Designing an antibody Fv against a polymer-forming cytoskeletal protein

The starting design is an antibody Fv whose heavy chain (HC) and light chain (LC) sit across strands and loops of a polymer-forming cytoskeletal protein from Alphaproteobacteria. All structures and binding effects are computed, with no experimental measurements behind them.

Target: MKAVHGNLDGPLALDEDIALYGRVSGGATVRSGKRFILHGTIAGDLRVEKDARAVVRGTVAGRIYNDGGRVELFGMADAIASSSRDGVTIIDPAAHVLGGGKPRSAAPRRSGTRHLPL

Starting design: VH: EVKLLESGPGLVQPSQTLSLTCTVSGFSLSSSDVSWVRQPPGKGLEWIAAIYYNGKKDYNSALKSRLSINRDTSKSQVFLKMNSLQTEDTAIYFCTRLKFKELELYWGPGTMVTVSS VL: DIQMTQSPPSLSASLGDKVTITCQASQDINGLLAWYQQKPGKAPRQLIRYADTLLLGTPSRFSGSGSGRDFSFSISNVASEDIASYYCLQLNPPQTFGAGTKLEIK

The two are predicted to dock like this:
Amino acid sequence: MKAVHGNLDGPLALDEDIALYGRVSGGATVRSGKRFILHGTIAGDLRVEKDARAVVRGTVAGRIYNDGGRVELFGMADAIASSSRDGVTIIDPAAHVLGGGKPRSAAPRRSGTRHLPL
Amino acid sequence: EVKLLESGPGLVQPSQTLSLTCTVSGFSLSSSDVSWVRQPPGKGLEWIAAIYYNGKKDYNSALKSRLSINRDTSKSQVFLKMNSLQTEDTAIYFCTRLKFKELELYWGPGTMVTVSS
Amino acid sequence: DIQMTQSPPSLSASLGDKVTITCQASQDINGLLAWYQQKPGKAPRQLIRYADTLLLGTPSRFSGSGSGRDFSFSISNVASEDIASYYCLQLNPPQTFGAGTKLEIK
């Protein structure tokens, strides 16, 4: 798994397995079949595609959209929404969902998501 | 447009209970965090209490035994009570909303509370 | 609660000086730090989010830096309109302020 440090301008399409320690502005998308570990910060939304996996130990300063992947939240996010019954979302008891009241089942679908190579 | 407006009694006596109301518009209390912050004259900003989107509450540990925060989401109102007022509780009381995606607080104009005999 | 140790409590500067204010957190705050300016008799105004990112309308002579627990705020070319108190705020729940720094102009 590649460790990525420093600050990056997004939106970022994650086409490989990444552990992020820095900050990404403009949000990120974990592509299908990829694994993502967030120790740092996403300044924006995080999308998790079908069969993708995300472990959020840091902060998503926005919404997490689970579009059929696996999301484990240990840190902090504004909100979490799932658009697929096939997805698995696990929120640790110590995690904080800060500004979002309730999950939205009508979260934007993957179509229209920008993809940027790393 | 996000707005917060504090209202309160202005002048209160020591040992009485302070009751403050924050009326909000432009966002839902069921999806946002609201906090109370105070500032004694000539002194710094002090966070005192919060009520989170899910109804969970937090208090400044030094003040916790005297504080109660509540809300009525249908009326868009957040309430703060502080018991056993002392002259040191004289301050401007602000209500704030965290706009988390922008890491930005929205501030009301504040309401002055004077605790004096 | 996360403690924020802000230094110094006051500064006296001449016009055109560079001044620096520091905040140290009791634990890693993941860069969730804001800087506020409060002019006498006014509500606080936020200048910086994410420790280093200027809000729209913040003059470029203001800057922020830092990560982990250690953060700095600087004003280059201090002007008379910069007479204010300055506060750091960490934004992990529950929120906590630094004690503030009063800036005066000689």

Numbering runs sequentially along each chain. HC Asp33, Tyr53 and Phe100 and LC Pro93 gather around target Leu98, while LC Leu32 and Tyr50 rest on the strands. Salt bridges join HC Lys101 to target Asp45 and LC Asp52 to target Arg23. Each trial is compared with the parent sequence, the best design so far.

Trial 1 changes LC asparagine 30 to proline, which is predicted to diminish binding greatly. The asparagine's backbone hydrogen-bonds to target Thr41, whereas the variant cannot be placed reliably. Proline lacks an amide hydrogen and restricts the backbone, so it may distort this loop.

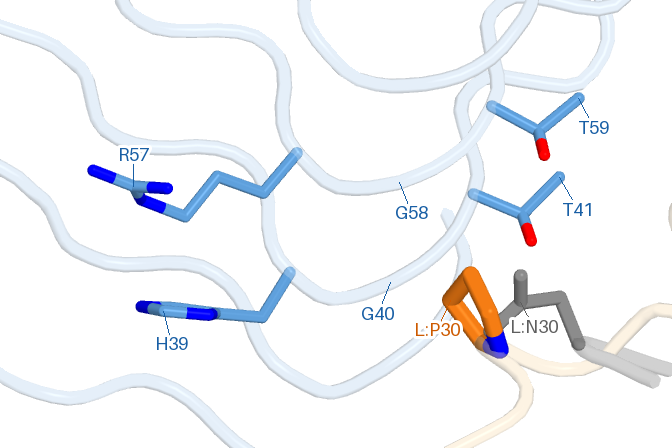
LC asparagine 30 to proline is shown near target Gly40 and Thr41, with the old side chain gray, the new one orange and target residues blue. Only one of the repeated predictions is pictured each time, with dashes for its possible hydrogen bonds; the text goes by what most predictions agree on, which may be fewer bonds.

In trial 2, HC tyrosine 52 to aspartate gives a far poorer predicted binder. The tyrosine has no consistent target contact, yet its replacement leaves the binding orientation uncertain. Direct contacts do not explain this, though the ring may support its own loop.

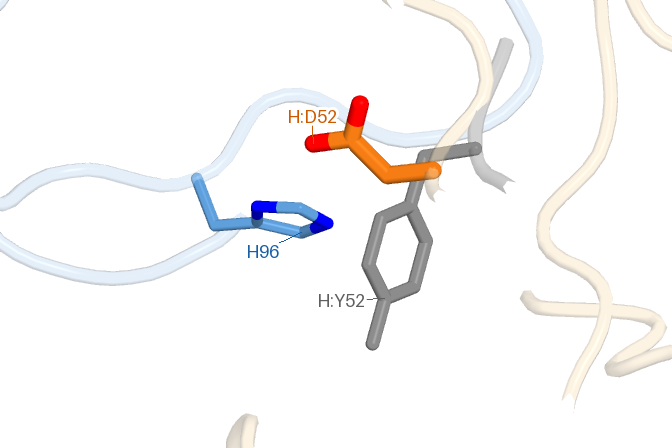
HC tyrosine 52 to aspartate is shown with target His96.

Trial 3 combines HC aspartate 33 to alanine with HC aspartate 58 to tyrosine, and the predicted effect is positive. Position 33 loses contact with target Leu98, but position 58, previously unengaged, now lies against target His96 and hydrogen-bonds to it. HC Asn54 also gains a hydrogen bond to the backbone of target Val97. The new ring or the removal of negative charge near a hydrophobic patch could be responsible. Both substitutions enter the parent sequence.

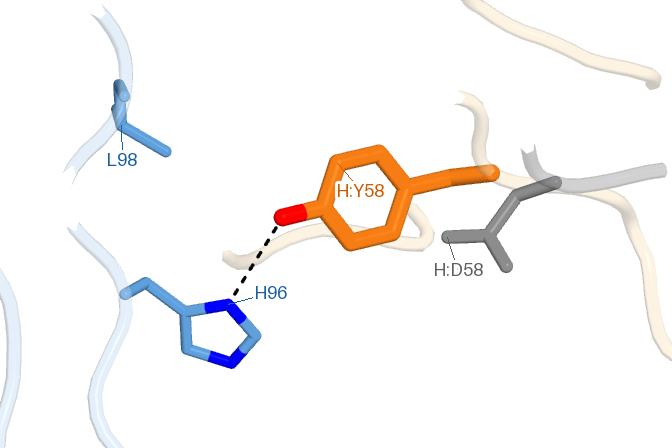
HC aspartate 58 to tyrosine is shown with target His96 and Leu98.

Trial 4, LC glycine 31 to tyrosine, is expected to reduce affinity. Where glycine has no regular partner, tyrosine hydrogen-bonds to target Asn7 and touches target Gly22 and Arg23. Neighboring LC Asn30 meets target Gly40 but loses its backbone hydrogen bond to target Thr41. These contacts leave the cause unclear, and the parent sequence stands.

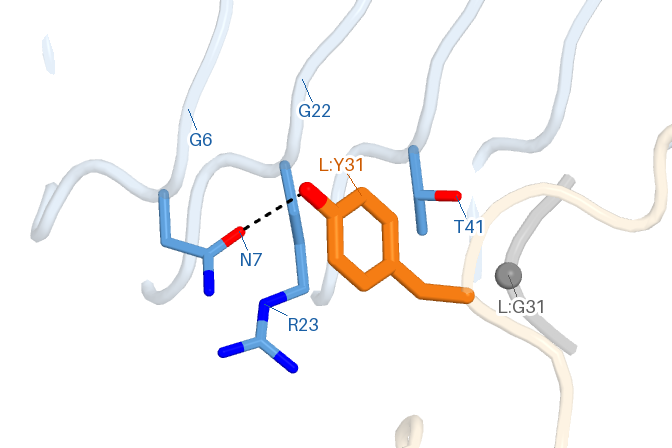
LC glycine 31 to tyrosine is shown with target Asn7, Gly22 and Arg23.

For trial 5, LC aspartate 52 to glutamate, the predicted effect is negative. Both side chains form a hydrogen bond with target Asn7 and a salt bridge with target Arg23. The longer, more flexible glutamate may pay more to hold the same interactions, and it is not kept.

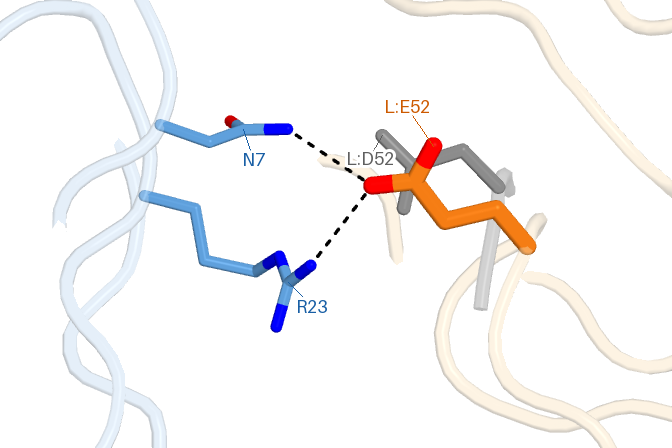
LC aspartate 52 to glutamate is shown with target Asn7 and Arg23.

Trial 6 changes HC phenylalanine 100 to leucine and is predicted to boost binding. Leucine retains contact with target Ala61, Met76, Asp78 and Leu98, exchanges target Thr59 for Ala77, and hydrogen-bonds through its backbone to Asp78. HC Ala33 now reaches target Leu98 and HC Tyr52 reaches target His96 and Val97, although HC Tyr53 and Asn54 lose hydrogen bonds. A smaller, aliphatic side chain may let the surrounding loops settle closer. Leucine is carried forward.

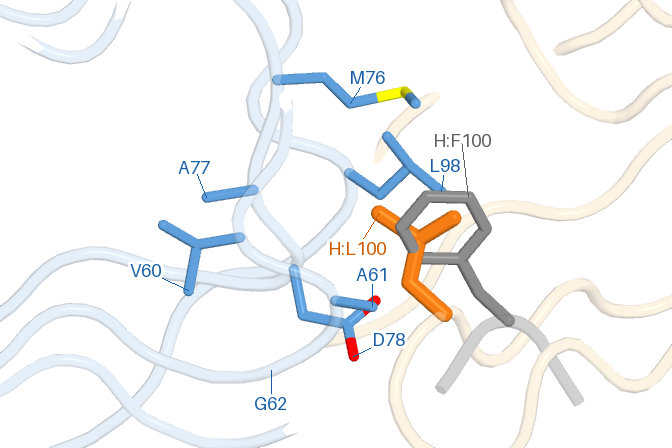
HC phenylalanine 100 to leucine is shown with target Ala61, Met76, Asp78 and Leu98.

In trial 7, HC serine 32 to asparagine is predicted to be tolerated, with little change. Either residue only grazes target Leu98 and Gly99, and a new contact between HC Ser31 and target Gly100 brings no evident benefit. Serine stays.

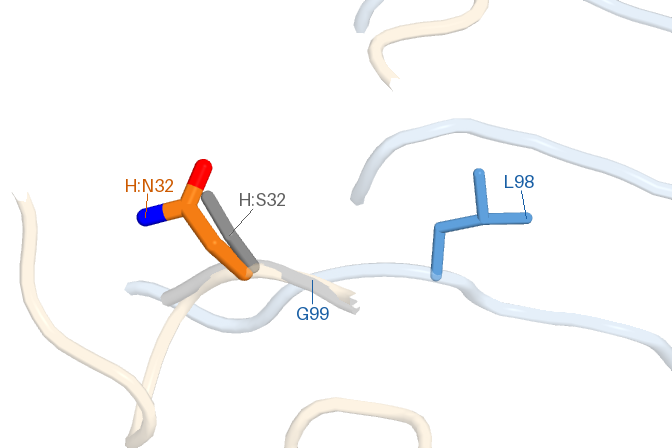
HC serine 32 to asparagine is shown with target Leu98 and Gly99.

Trial 8, LC glutamine 95 to tryptophan, is expected to enhance affinity. Neither residue consistently touches the target, so the contacts offer no explanation. Tryptophan might steady the binding loops by filling space within the Fv. It joins the parent sequence.

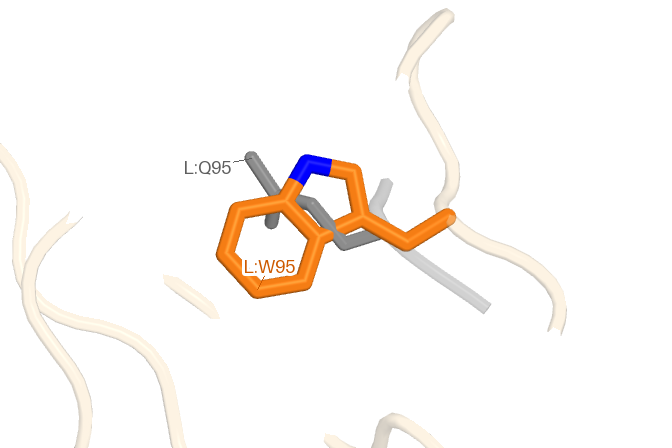
LC glutamine 95 to tryptophan is shown, with no target residue near enough to draw.

Trial 9 changes HC serine 31 to glutamate, and the predicted effect is about neutral. Serine brushes target Gly99, Gly100 and Gly101, and glutamate only the first two. These glycines offer no charged partner, which may explain the indifference. The parent sequence is unchanged.

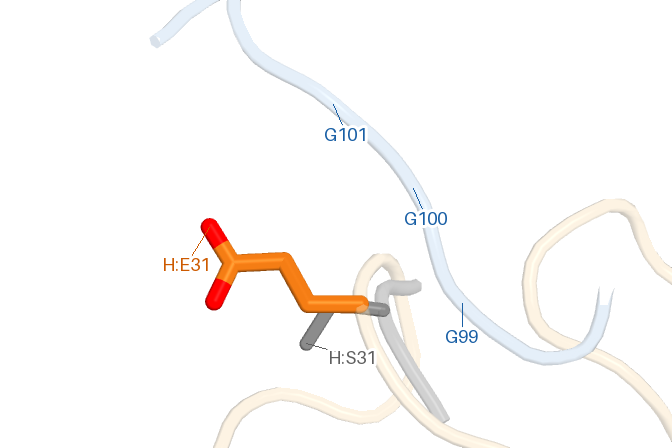
HC serine 31 to glutamate is shown with target Gly99, Gly100 and Gly101.

Trial 10 pairs LC glycine 31 to tyrosine with LC aspartate 52 to leucine, a combination predicted to be advantageous. Tyrosine adds contact with target Gly22 and Arg23, while leucine replaces the salt bridge with packing against target Asn7 and Arg23. New backbone hydrogen bonds run from HC Ser31 to target Gly100 and from HC Lys101 to target Asp78, and that from HC Leu100 to Asp78 reappears. LC Asn30 loses its backbone bond to target Thr41, and LC Tyr50 its packing against target Arg23.

Arginine's long hydrocarbon stem can suit nonpolar neighbors. Since tyrosine alone is unfavorable in trial 4, leucine may accommodate it or help independently, but leucine is untested alone and the parent sequence has changed in between. Both substitutions are kept.

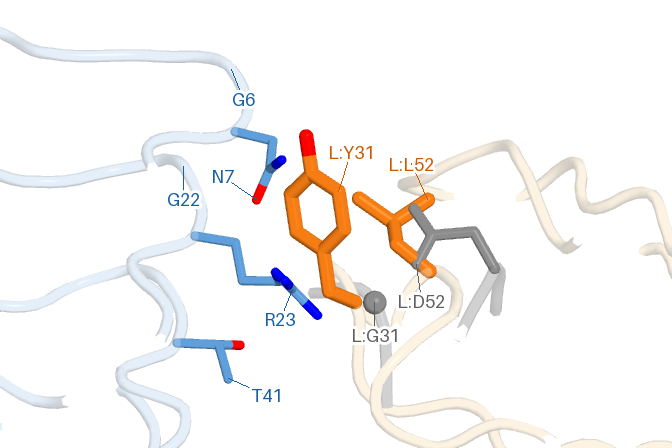
LC glycine 31 to tyrosine and LC aspartate 52 to leucine are shown with target Asn7, Gly22 and Arg23.

In trial 11, HC lysine 101 to asparagine is predicted to be severely damaging. Lysine forms a salt bridge with target Asp45, touches target Gly62 and bonds through its backbone to target Asp78. The variant has no dependable placement, plausibly because short, neutral asparagine cannot replace the charge pair. Lysine stays.

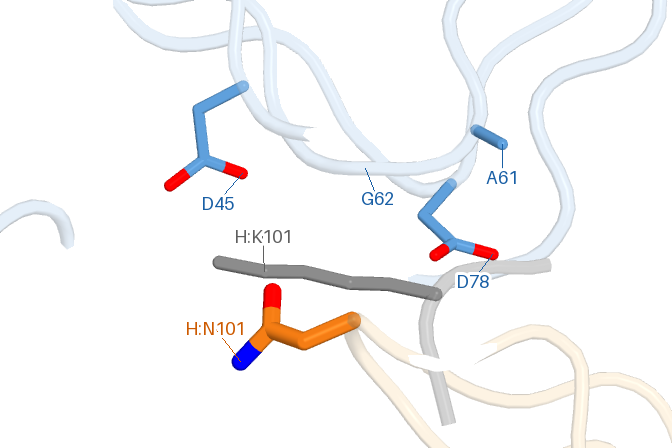
HC lysine 101 to asparagine is shown with target Asp45, Gly62 and Asp78, the variant overlaid on the earlier design's pose.

Trial 12 combines HC tyrosine 52 to threonine with HC leucine 100 to tyrosine and yields a poorer predicted binder. Threonine still touches target Leu98 but loses the hydrogen bond to target His96 and the packing against His96 and Val97. HC Tyr100 keeps the backbone bond to target Asp78 but no longer packs against it or target Ala77. HC Tyr58 gains a hydrogen bond to target His96, and HC Lys56 switches backbone partners from target Pro93 to Ala95. Thinner packing at either substituted site could explain the result, and neither substitution is kept.

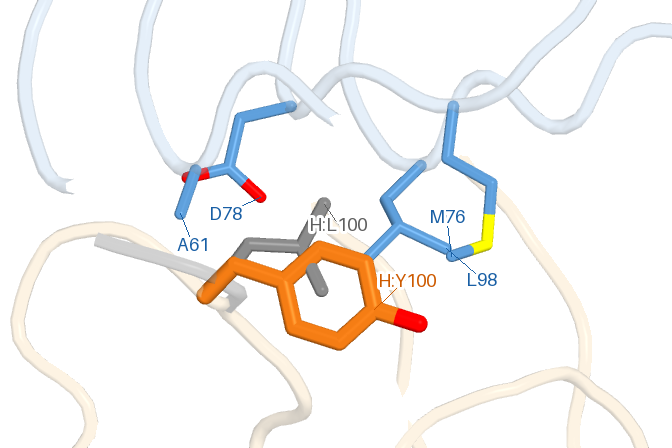
HC leucine 100 to tyrosine is shown with target Ala61, Met76, Asp78 and Leu98, the old binder overlaid on the new pose.

Trial 13, LC leucine 32 to methionine with LC tyrosine 50 to arginine, is expected to reduce affinity sharply. The leucine rests on target Thr59, and the tyrosine covers target Ala43 and Ala61 while its backbone bonds to target Arg23. No convincing complex emerges for the variant. Arginine may be repelled by Arg23, but methionine's share cannot be separated out. Both are discarded.

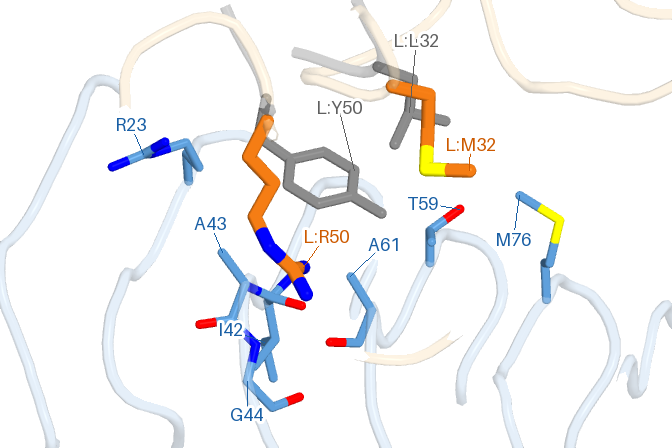
LC leucine 32 to methionine and LC tyrosine 50 to arginine are shown with target Arg23, Ala43, Thr59 and Ala61, the variant overlaid on the earlier design's pose.

In trial 14, HC leucine 98 to phenylalanine leaves predicted binding about the same. The ring turns a marginal contact with the target's Leu98 into a full one, while LC Tyr50 loses contact with target Ala43. These changes may offset each other, and leucine stays.

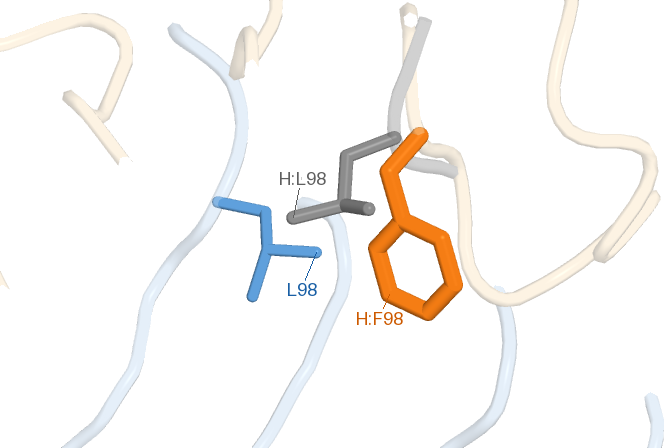
HC leucine 98 to phenylalanine is shown with target Leu98.

The best design comes from trial 10 and is a far better predicted binder than the start. It carries HC Ala33, Tyr58 and Leu100 with LC Tyr31, Leu52 and Trp95, and its interface is modelled with confidence.

Final design: VH: EVKLLESGPGLVQPSQTLSLTCTVSGFSLSSSAVSWVRQPPGKGLEWIAAIYYNGKKYYNSALKSRLSINRDTSKSQVFLKMNSLQTEDTAIYFCTRLKLKELELYWGPGTMVTVSS VL: DIQMTQSPPSLSASLGDKVTITCQASQDINYLLAWYQQKPGKAPRQLIRYALTLLLGTPSRFSGSGSGRDFSFSISNVASEDIASYYCLQLNPPWTFGAGTKLEIK

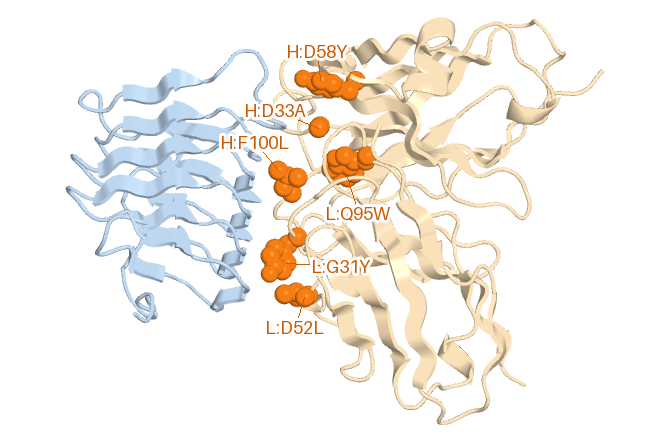
The final complex is shown with the target pale blue, the binder pale orange and the side chains that differ from the start as orange spheres.

Against this target, the predictions favor nonpolar and aromatic packing around target Met76, His96 and Leu98. Leucine is preferred to phenylalanine at HC 100, with tyrosines at HC 52, 53 and 58 lining the loop around target Leu98. HC 101 calls for a long, positive side chain facing target Asp45. Around target Arg23, the favored arrangement is LC Tyr31 and Leu52 together, with LC Asn30 supplying hydrogen bonds and LC Leu32 and Tyr50 covering the strands. Tryptophan is favored at LC 95 despite making no lasting target contact.

The predictions argue against proline at LC 30, aspartate at HC 52, glutamate at LC 52 and asparagine at HC 101, as well as the pairings of HC Thr52 with Tyr100 and LC Met32 with Arg50. They also caution that added contacts, or a preserved salt bridge, need not make a better design.